Q: What surface of the target does this binder cover?

A: A largely nonpolar stretch of helices and one strand on FabI, the bacterial enoyl-[acyl-carrier-protein] reductase. The 90-residue minibinder pairs its own strand with the target's and lays helices on either side. Every structure and effect on binding here is a computed prediction, not a measurement.

Q: The target sequence is: MTRENFALANDISSYSLVALAKAGREMLAKNNGAVVAMTYLGSVKVIPNYNLMGVAKASLEANVRYLASALGGQGVRVNAVSAGPIRTLAASGISGFRKMLEQFEKSAPLHKCVTTEEVGNATAFLASDLASGITGEVMYVDAGFNTVAMTGIEE

The starting binder, and so the initial running best, is: MSVEELEEAIRRRIRESGFGIDEDDPDVQEAIRILAVIAQLLRERGVENGLVVPQVSSDDPRVNEVLASAFSALVNEELGDFVLDHFRRR

Binder Q55, in a loop, hydrogen-bonds to target S13 and K57 and rests against M38 and L60, while binder V56 grazes target I12. Would Q55N+V56M tighten or loosen the grip?

A: Loosen it greatly, the prediction says. N55 keeps backbone hydrogen bonds involving S13 and K57 but loses M38 and L60, and M56 still only grazes I12. The shorter amide may lack reach, though the two replacements cannot be separated.

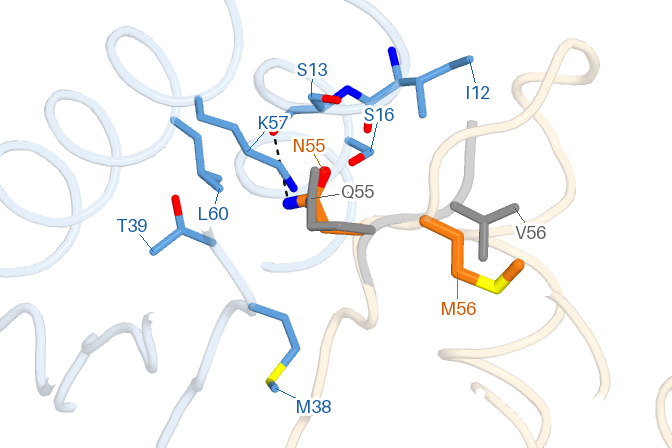
Q55N+V56M, with old side chains in gray, new ones in orange, and target residues including I12, S13, M38 and K57 in blue. Dashes in these pictures mark polar contacts in a single prediction; the discussion ignores those that don't recur across predictions.

Q: Binder N64, in helix 3, hydrogen-bonds to the backbone of target I12. Could changing it along with that same glutamine, as Q55H+N64Y, weaken the interaction?

A: Yes, it likely does. H55 retains only a hydrogen bond to target K57, and Y64 trades its bond for contact with target I12 and S16. Lost polar contacts at either position could be responsible.

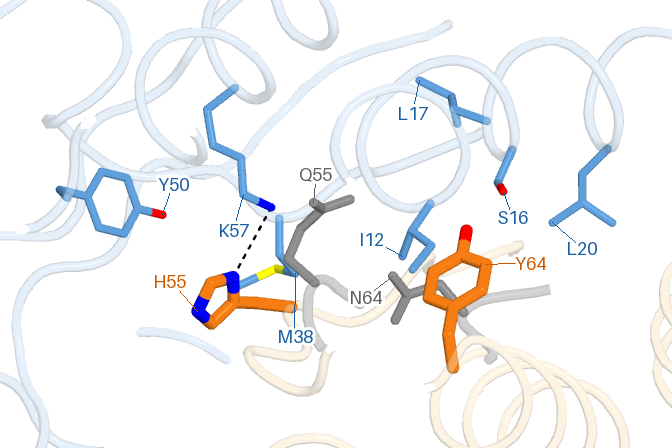
Q55H+N64Y beside target I12, S16, M38 and K57.

Q: Binder L41, in helix 2, lies against target G120 and N121. Does L41Y do anything to binding at all?

A: Yes, it is predicted to weaken it. Y41 leaves G120 and only brushes N121. Leucine can nestle against a helix where glycine leaves room, and the long, rigid ring probably cannot.

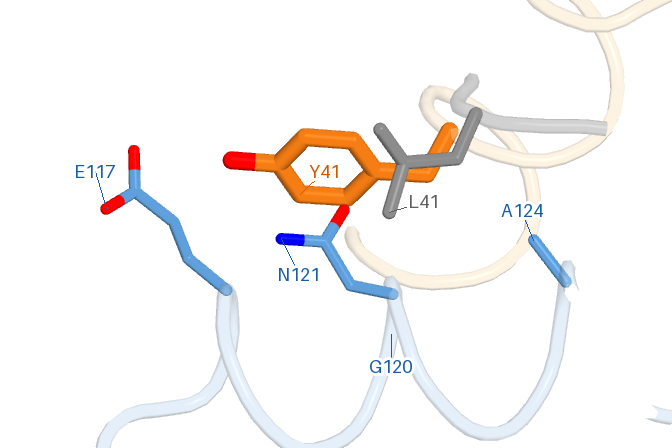
L41Y with target E117, G120, N121 and A124.

Q: Binder E65, in helix 3, touches target S16 and L20. Rate E65M as positive, negative or null for affinity.

A: Negative, most likely. M65 touches the same two residues, so its own contacts don't explain the drop. Elsewhere some contacts appear and others vanish, including that of binder V53 with target A37.

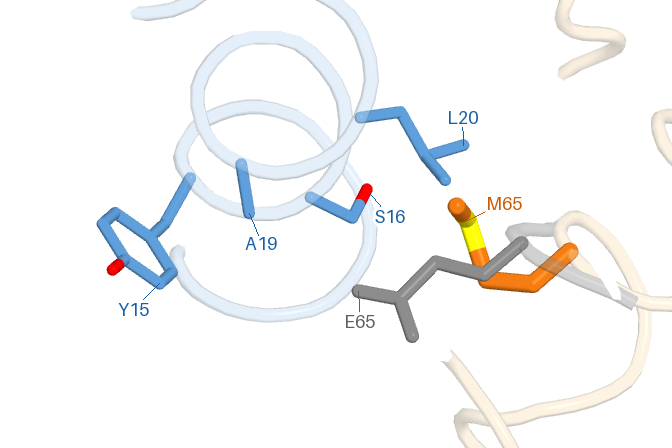
E65M near target Y15, S16, A19 and L20.

Q: On the binder's strand, N49 pairs backbones with target A34, and it touches target N31 and hydrogen-bonds to that residue's backbone. If the N49R mutant were made, would it lose grip?

A: Yes, its grip is expected to loosen. R49 keeps the pairing and still bonds to N31, but no longer to its backbone. A short amide may suit this target loop better than a long, flexible side chain.

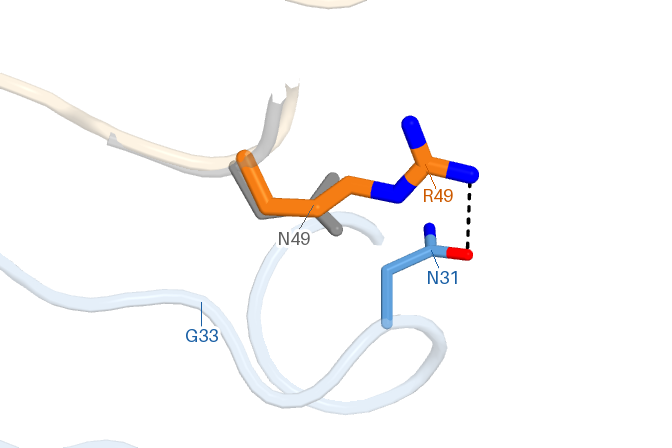
N49R next to target N31 and G33.

Q: Further along, binder V53 pairs with target V36 and M38, its side chain meeting L17, L20 and A37. Does N49R+V53I still hold on as well as the running best?

A: No, it is modelled as holding far less well. R49 forms a salt bridge with target D129, but I53 loses A37, and binder Q55 loses its hydrogen bonds to target S13. Since this fares worse than N49R alone, the extra bulk may unsettle the strand in this combination.

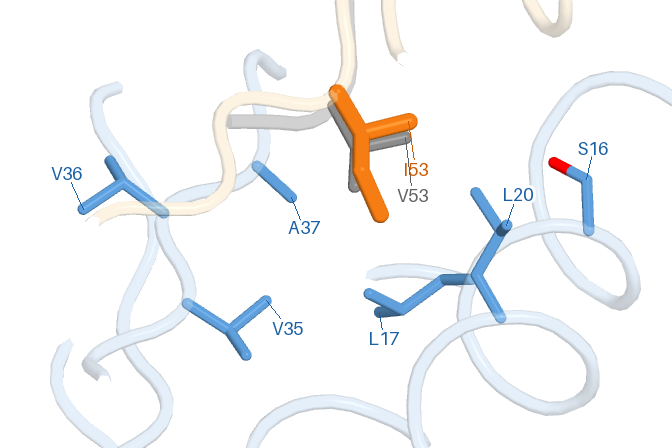
The V53I replacement among target L17, L20, V36 and A37.

Q: Between those two, binder L51 pairs with target A34 and V36 and sits against L20, L28 and V35. Would L51W tighten or loosen the grip?

A: Loosen it sharply, by prediction. W51 keeps those contacts and adds target G24, but binder V53 parts from target L20, and binder Q55 stops bonding to target S13. The large ring seems to fit at its neighbors' expense.

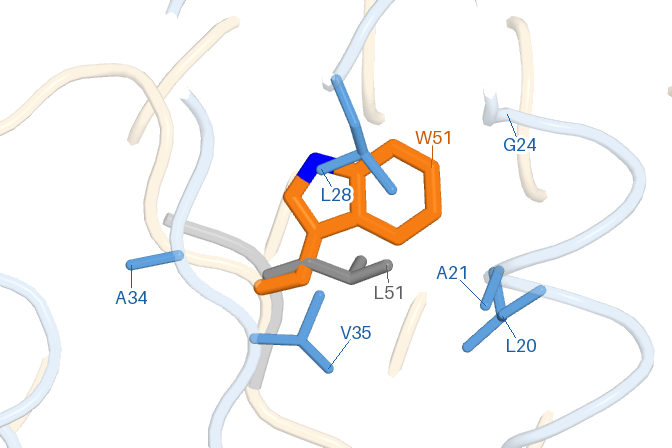
L51W among target L20, G24, L28 and V35.

Q: Could L51P, at that same paired position, weaken the interaction?

A: Yes, likely by a great deal. No reliable bound arrangement emerges, so there are no new contacts to describe. Proline lacks a backbone NH and distorts strands, which would plausibly break the pairing with target A34 and V36.

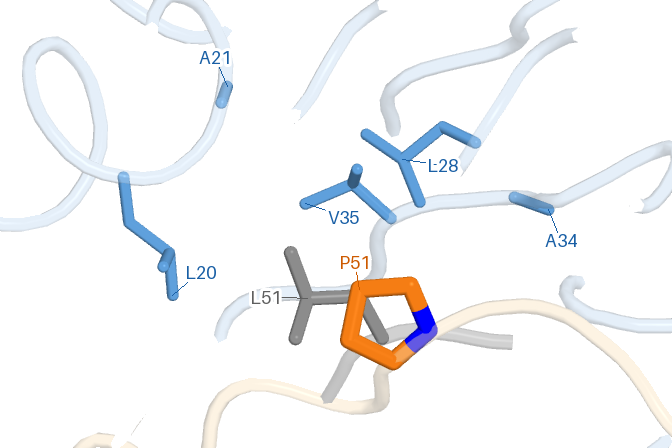
L51P with target L20, L28, A34 and V35.

Q: Back at binder Q55, with its hydrogen bonds to target S13 and K57, does Q55E affect binding?

A: Yes, it weakens predicted binding. E55 makes a salt bridge with K57 but gives up target S13, M38 and L60. Glutamate is about glutamine's size, yet its side chain cannot donate a hydrogen bond, and the charge pair apparently fails to compensate.

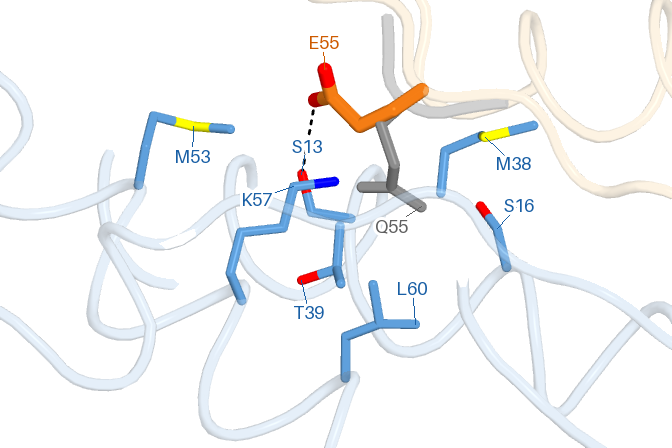
Q55E beside target S13, M38, K57 and L60.

Q: N64F changes only the binder asparagine that bonds to the backbone of target I12. Is it positive, negative or null for affinity?

A: Most likely negative, so the start remains the running best. F64 leans on target I12 and S16 without that bond, and binder Q55 loses its bond to the backbone of target S13. As with tyrosine, a ring here may disturb nearby contacts.

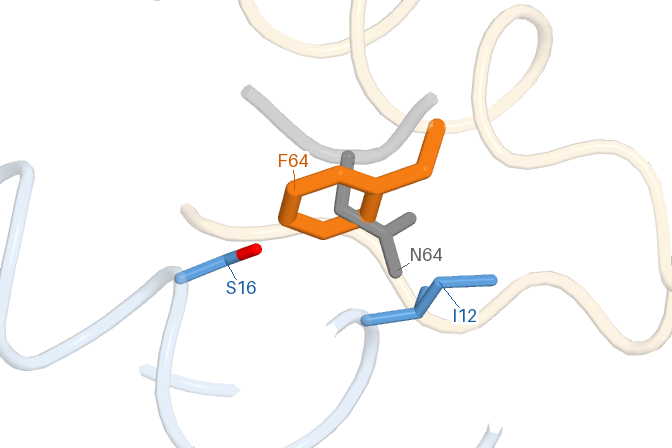
N64F against target I12 and S16.

Q: Binder G50, in the strand, makes only faint contact with target A34. Would a G50A mutant lose grip?

A: No, its grip should tighten, and it becomes the running best. A50 lightly touches target L28, A34 and A127, while binder N64 loses its bond to target I12. Those contacts explain little; alanine may fill a small gap or steady the strand, being less flexible than glycine.

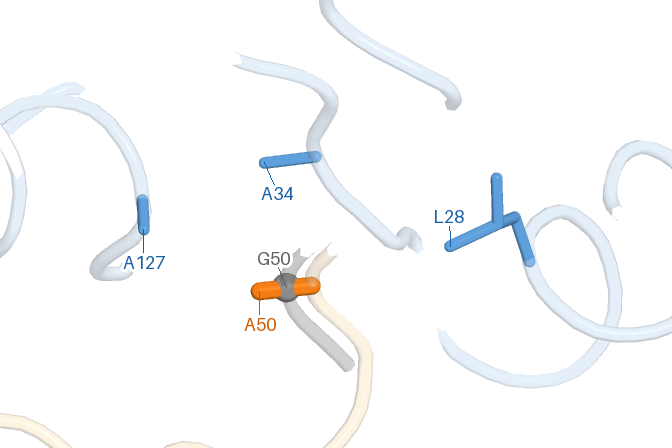
G50A with target L28, A34 and A127.

Q: Binder I38, in helix 2, rests on target T123. With G50A carried forward, does the I38T mutant hold on as well as before?

A: Yes, and even better in the prediction, so I38T is kept too. T38 touches target T123 and A124 and hydrogen-bonds to the backbone of G120. Binder V37 also reaches G120, suggesting that a smaller side chain lets the helices settle together.

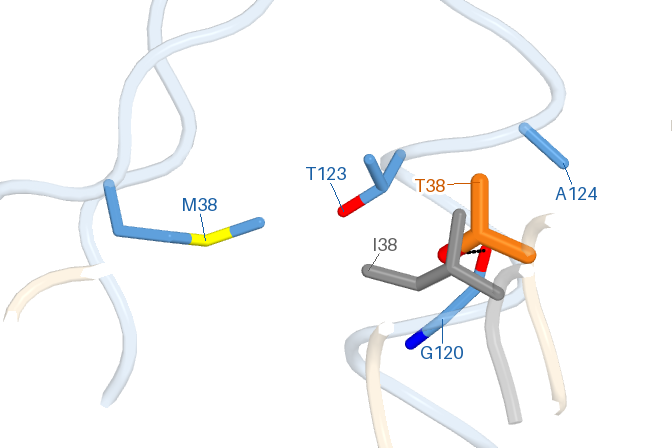
I38T near target G120, T123 and A124.

Q: T38V keeps that shape but removes the hydroxyl bonded to target G120. Would it tighten or loosen the grip?

A: Neither, likely, and T38 stays. V38 contacts target G120, T123 and A124 without the hydrogen bond. This suggests that threonine's advantage over isoleucine comes mainly from its size.

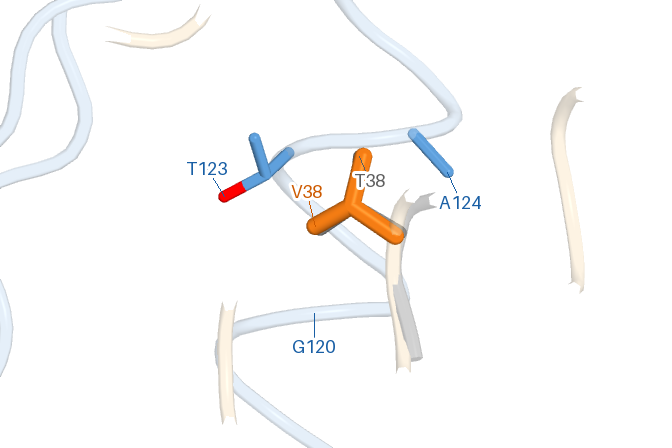
T38V with target G120, T123 and A124.

Q: In the running best, the side chain of binder V53 touches target L20 and A37. Could V53I alone weaken the interaction?

A: Unlikely; it should stay similar, and valine is retained. I53 keeps those contacts and the strand pairing and adds target L17. There seems to be room for the extra carbon in this version of the binder, but no reward for it.

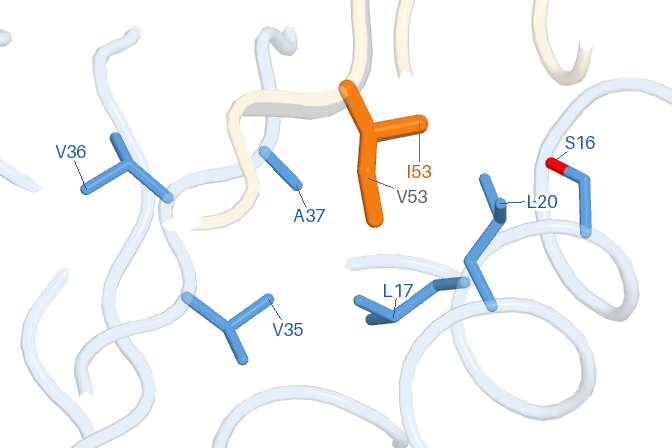
V53I beside target L17, L20, V36 and A37.

Q: Binder L42, in helix 2, covers target A124 and A127, and binder D59, in a loop, skims target L8. Does L42E+D59N do anything to binding?

A: Yes, it is predicted to weaken it severely. E42 loses A127, while N59 still just skims L8. Binder T38 loses its bond to target G120, and binder R45 its salt bridge with target D129. A charge on the alanine patch is the likelier culprit, though neither replacement is tested alone.

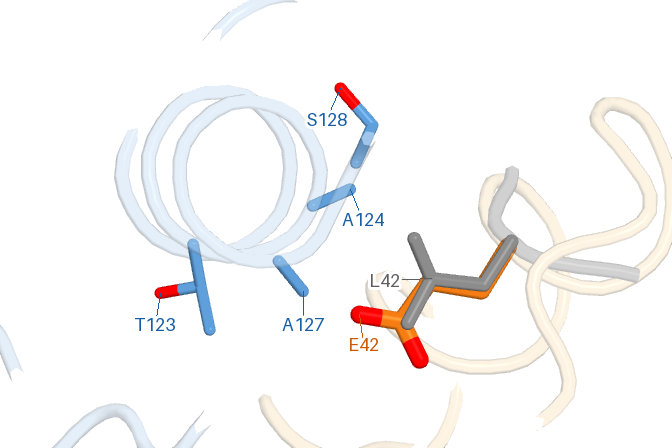
The L42E replacement with target T123, A124, A127 and S128.

Q: Binder E65 now rests only on target L20. How does E65L rate for affinity?

A: Null, most likely, so E65 stays. L65 touches target S16 as well as L20. Taken with methionine's setback in the starting binder, this suggests that a greasier side chain here brings no benefit.

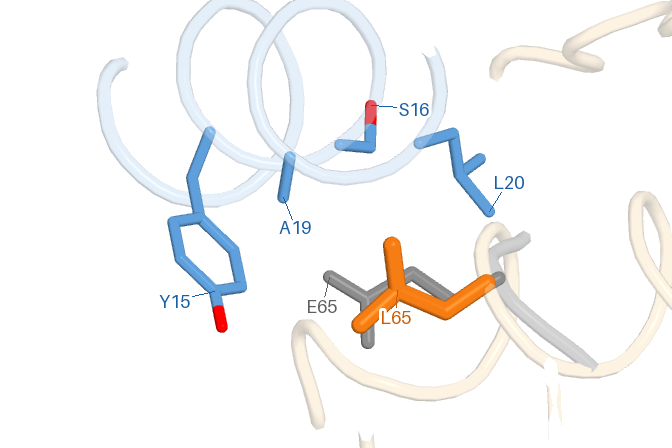
E65L near target Y15, S16, A19 and L20.

Q: In helix 4, binder V83 lightly brushes target L20, A23 and G24, and binder F87 lies on target A19 and L20. Does V83L+F87I still hold onto the target as well?

A: Yes, and it is expected to hold better, making it the running best. L83 has the same light contacts, and I87 keeps only L20. Binder P61 and E65 gain hydrogen bonds to target S16, while binder V53 and A68 lose some nonpolar contact. The helices may be reseating around L20, but neither replacement can take the credit alone.

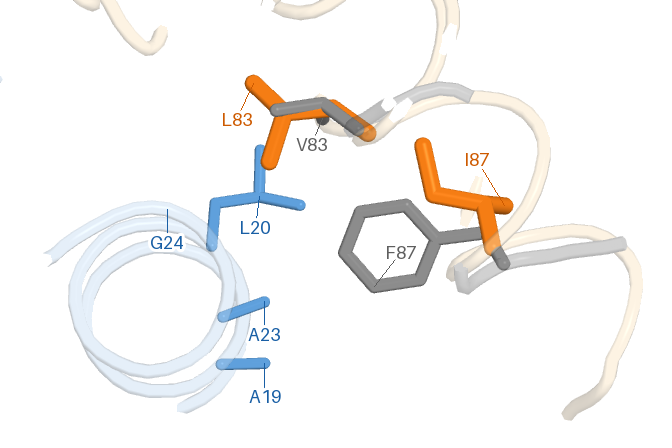
V83L+F87I with target A19, L20, A23 and G24.

Q: Which design comes out best overall?

A: The one carrying I38T+G50A+V83L+F87I. It is predicted to bind far better than the start, with a confidently modelled interface.

Its sequence is: MSVEELEEAIRRRIRESGFGIDEDDPDVQEAIRILAVTAQLLRERGVENALVVPQVSSDDPRVNEVLASAFSALVNEELGDFLLDHIRRR

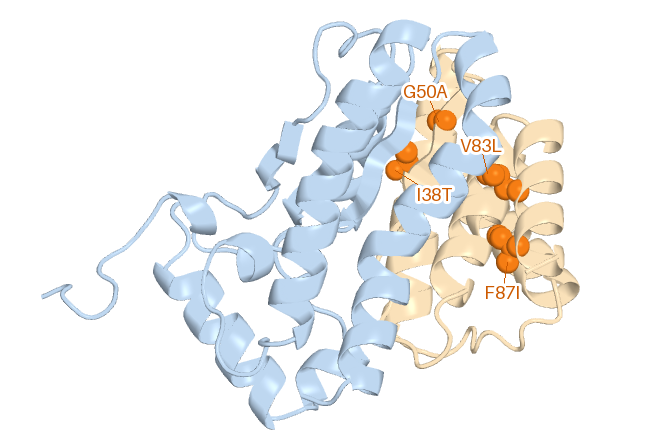
The whole final complex, with the target in pale blue, the binder in pale orange, and side chains that differ from the start as orange spheres.

Q: So what does this target want from a binder?

A: The predictions favor an unbroken strand, with binder positions 49, 51 and 53 pairing with target A34, V36 and M38. They prefer asparagine to arginine at 49, alanine to glycine at 50, and leucine at 51, with valine sufficient at 53. Just beyond, glutamine at 55 suits target S13 and K57, probably through both its length and its neutral amide.

On one flank, binder helix 2 does best with a small branched residue, threonine or valine, at 38 and leucines at 41 and 42, facing the target helix that bears G120, A124 and A127. On the other, binder L83 and I87 are favored as a pair near target L20.

The predictions argue against proline or tryptophan at binder position 51, aromatic rings at 41 or 64, and glutamate at 55 and probably at 42. The nonpolar replacements at 65 offer no gain. Overall, they favor modest, well-fitting side chains over added bulk or new charge pairs.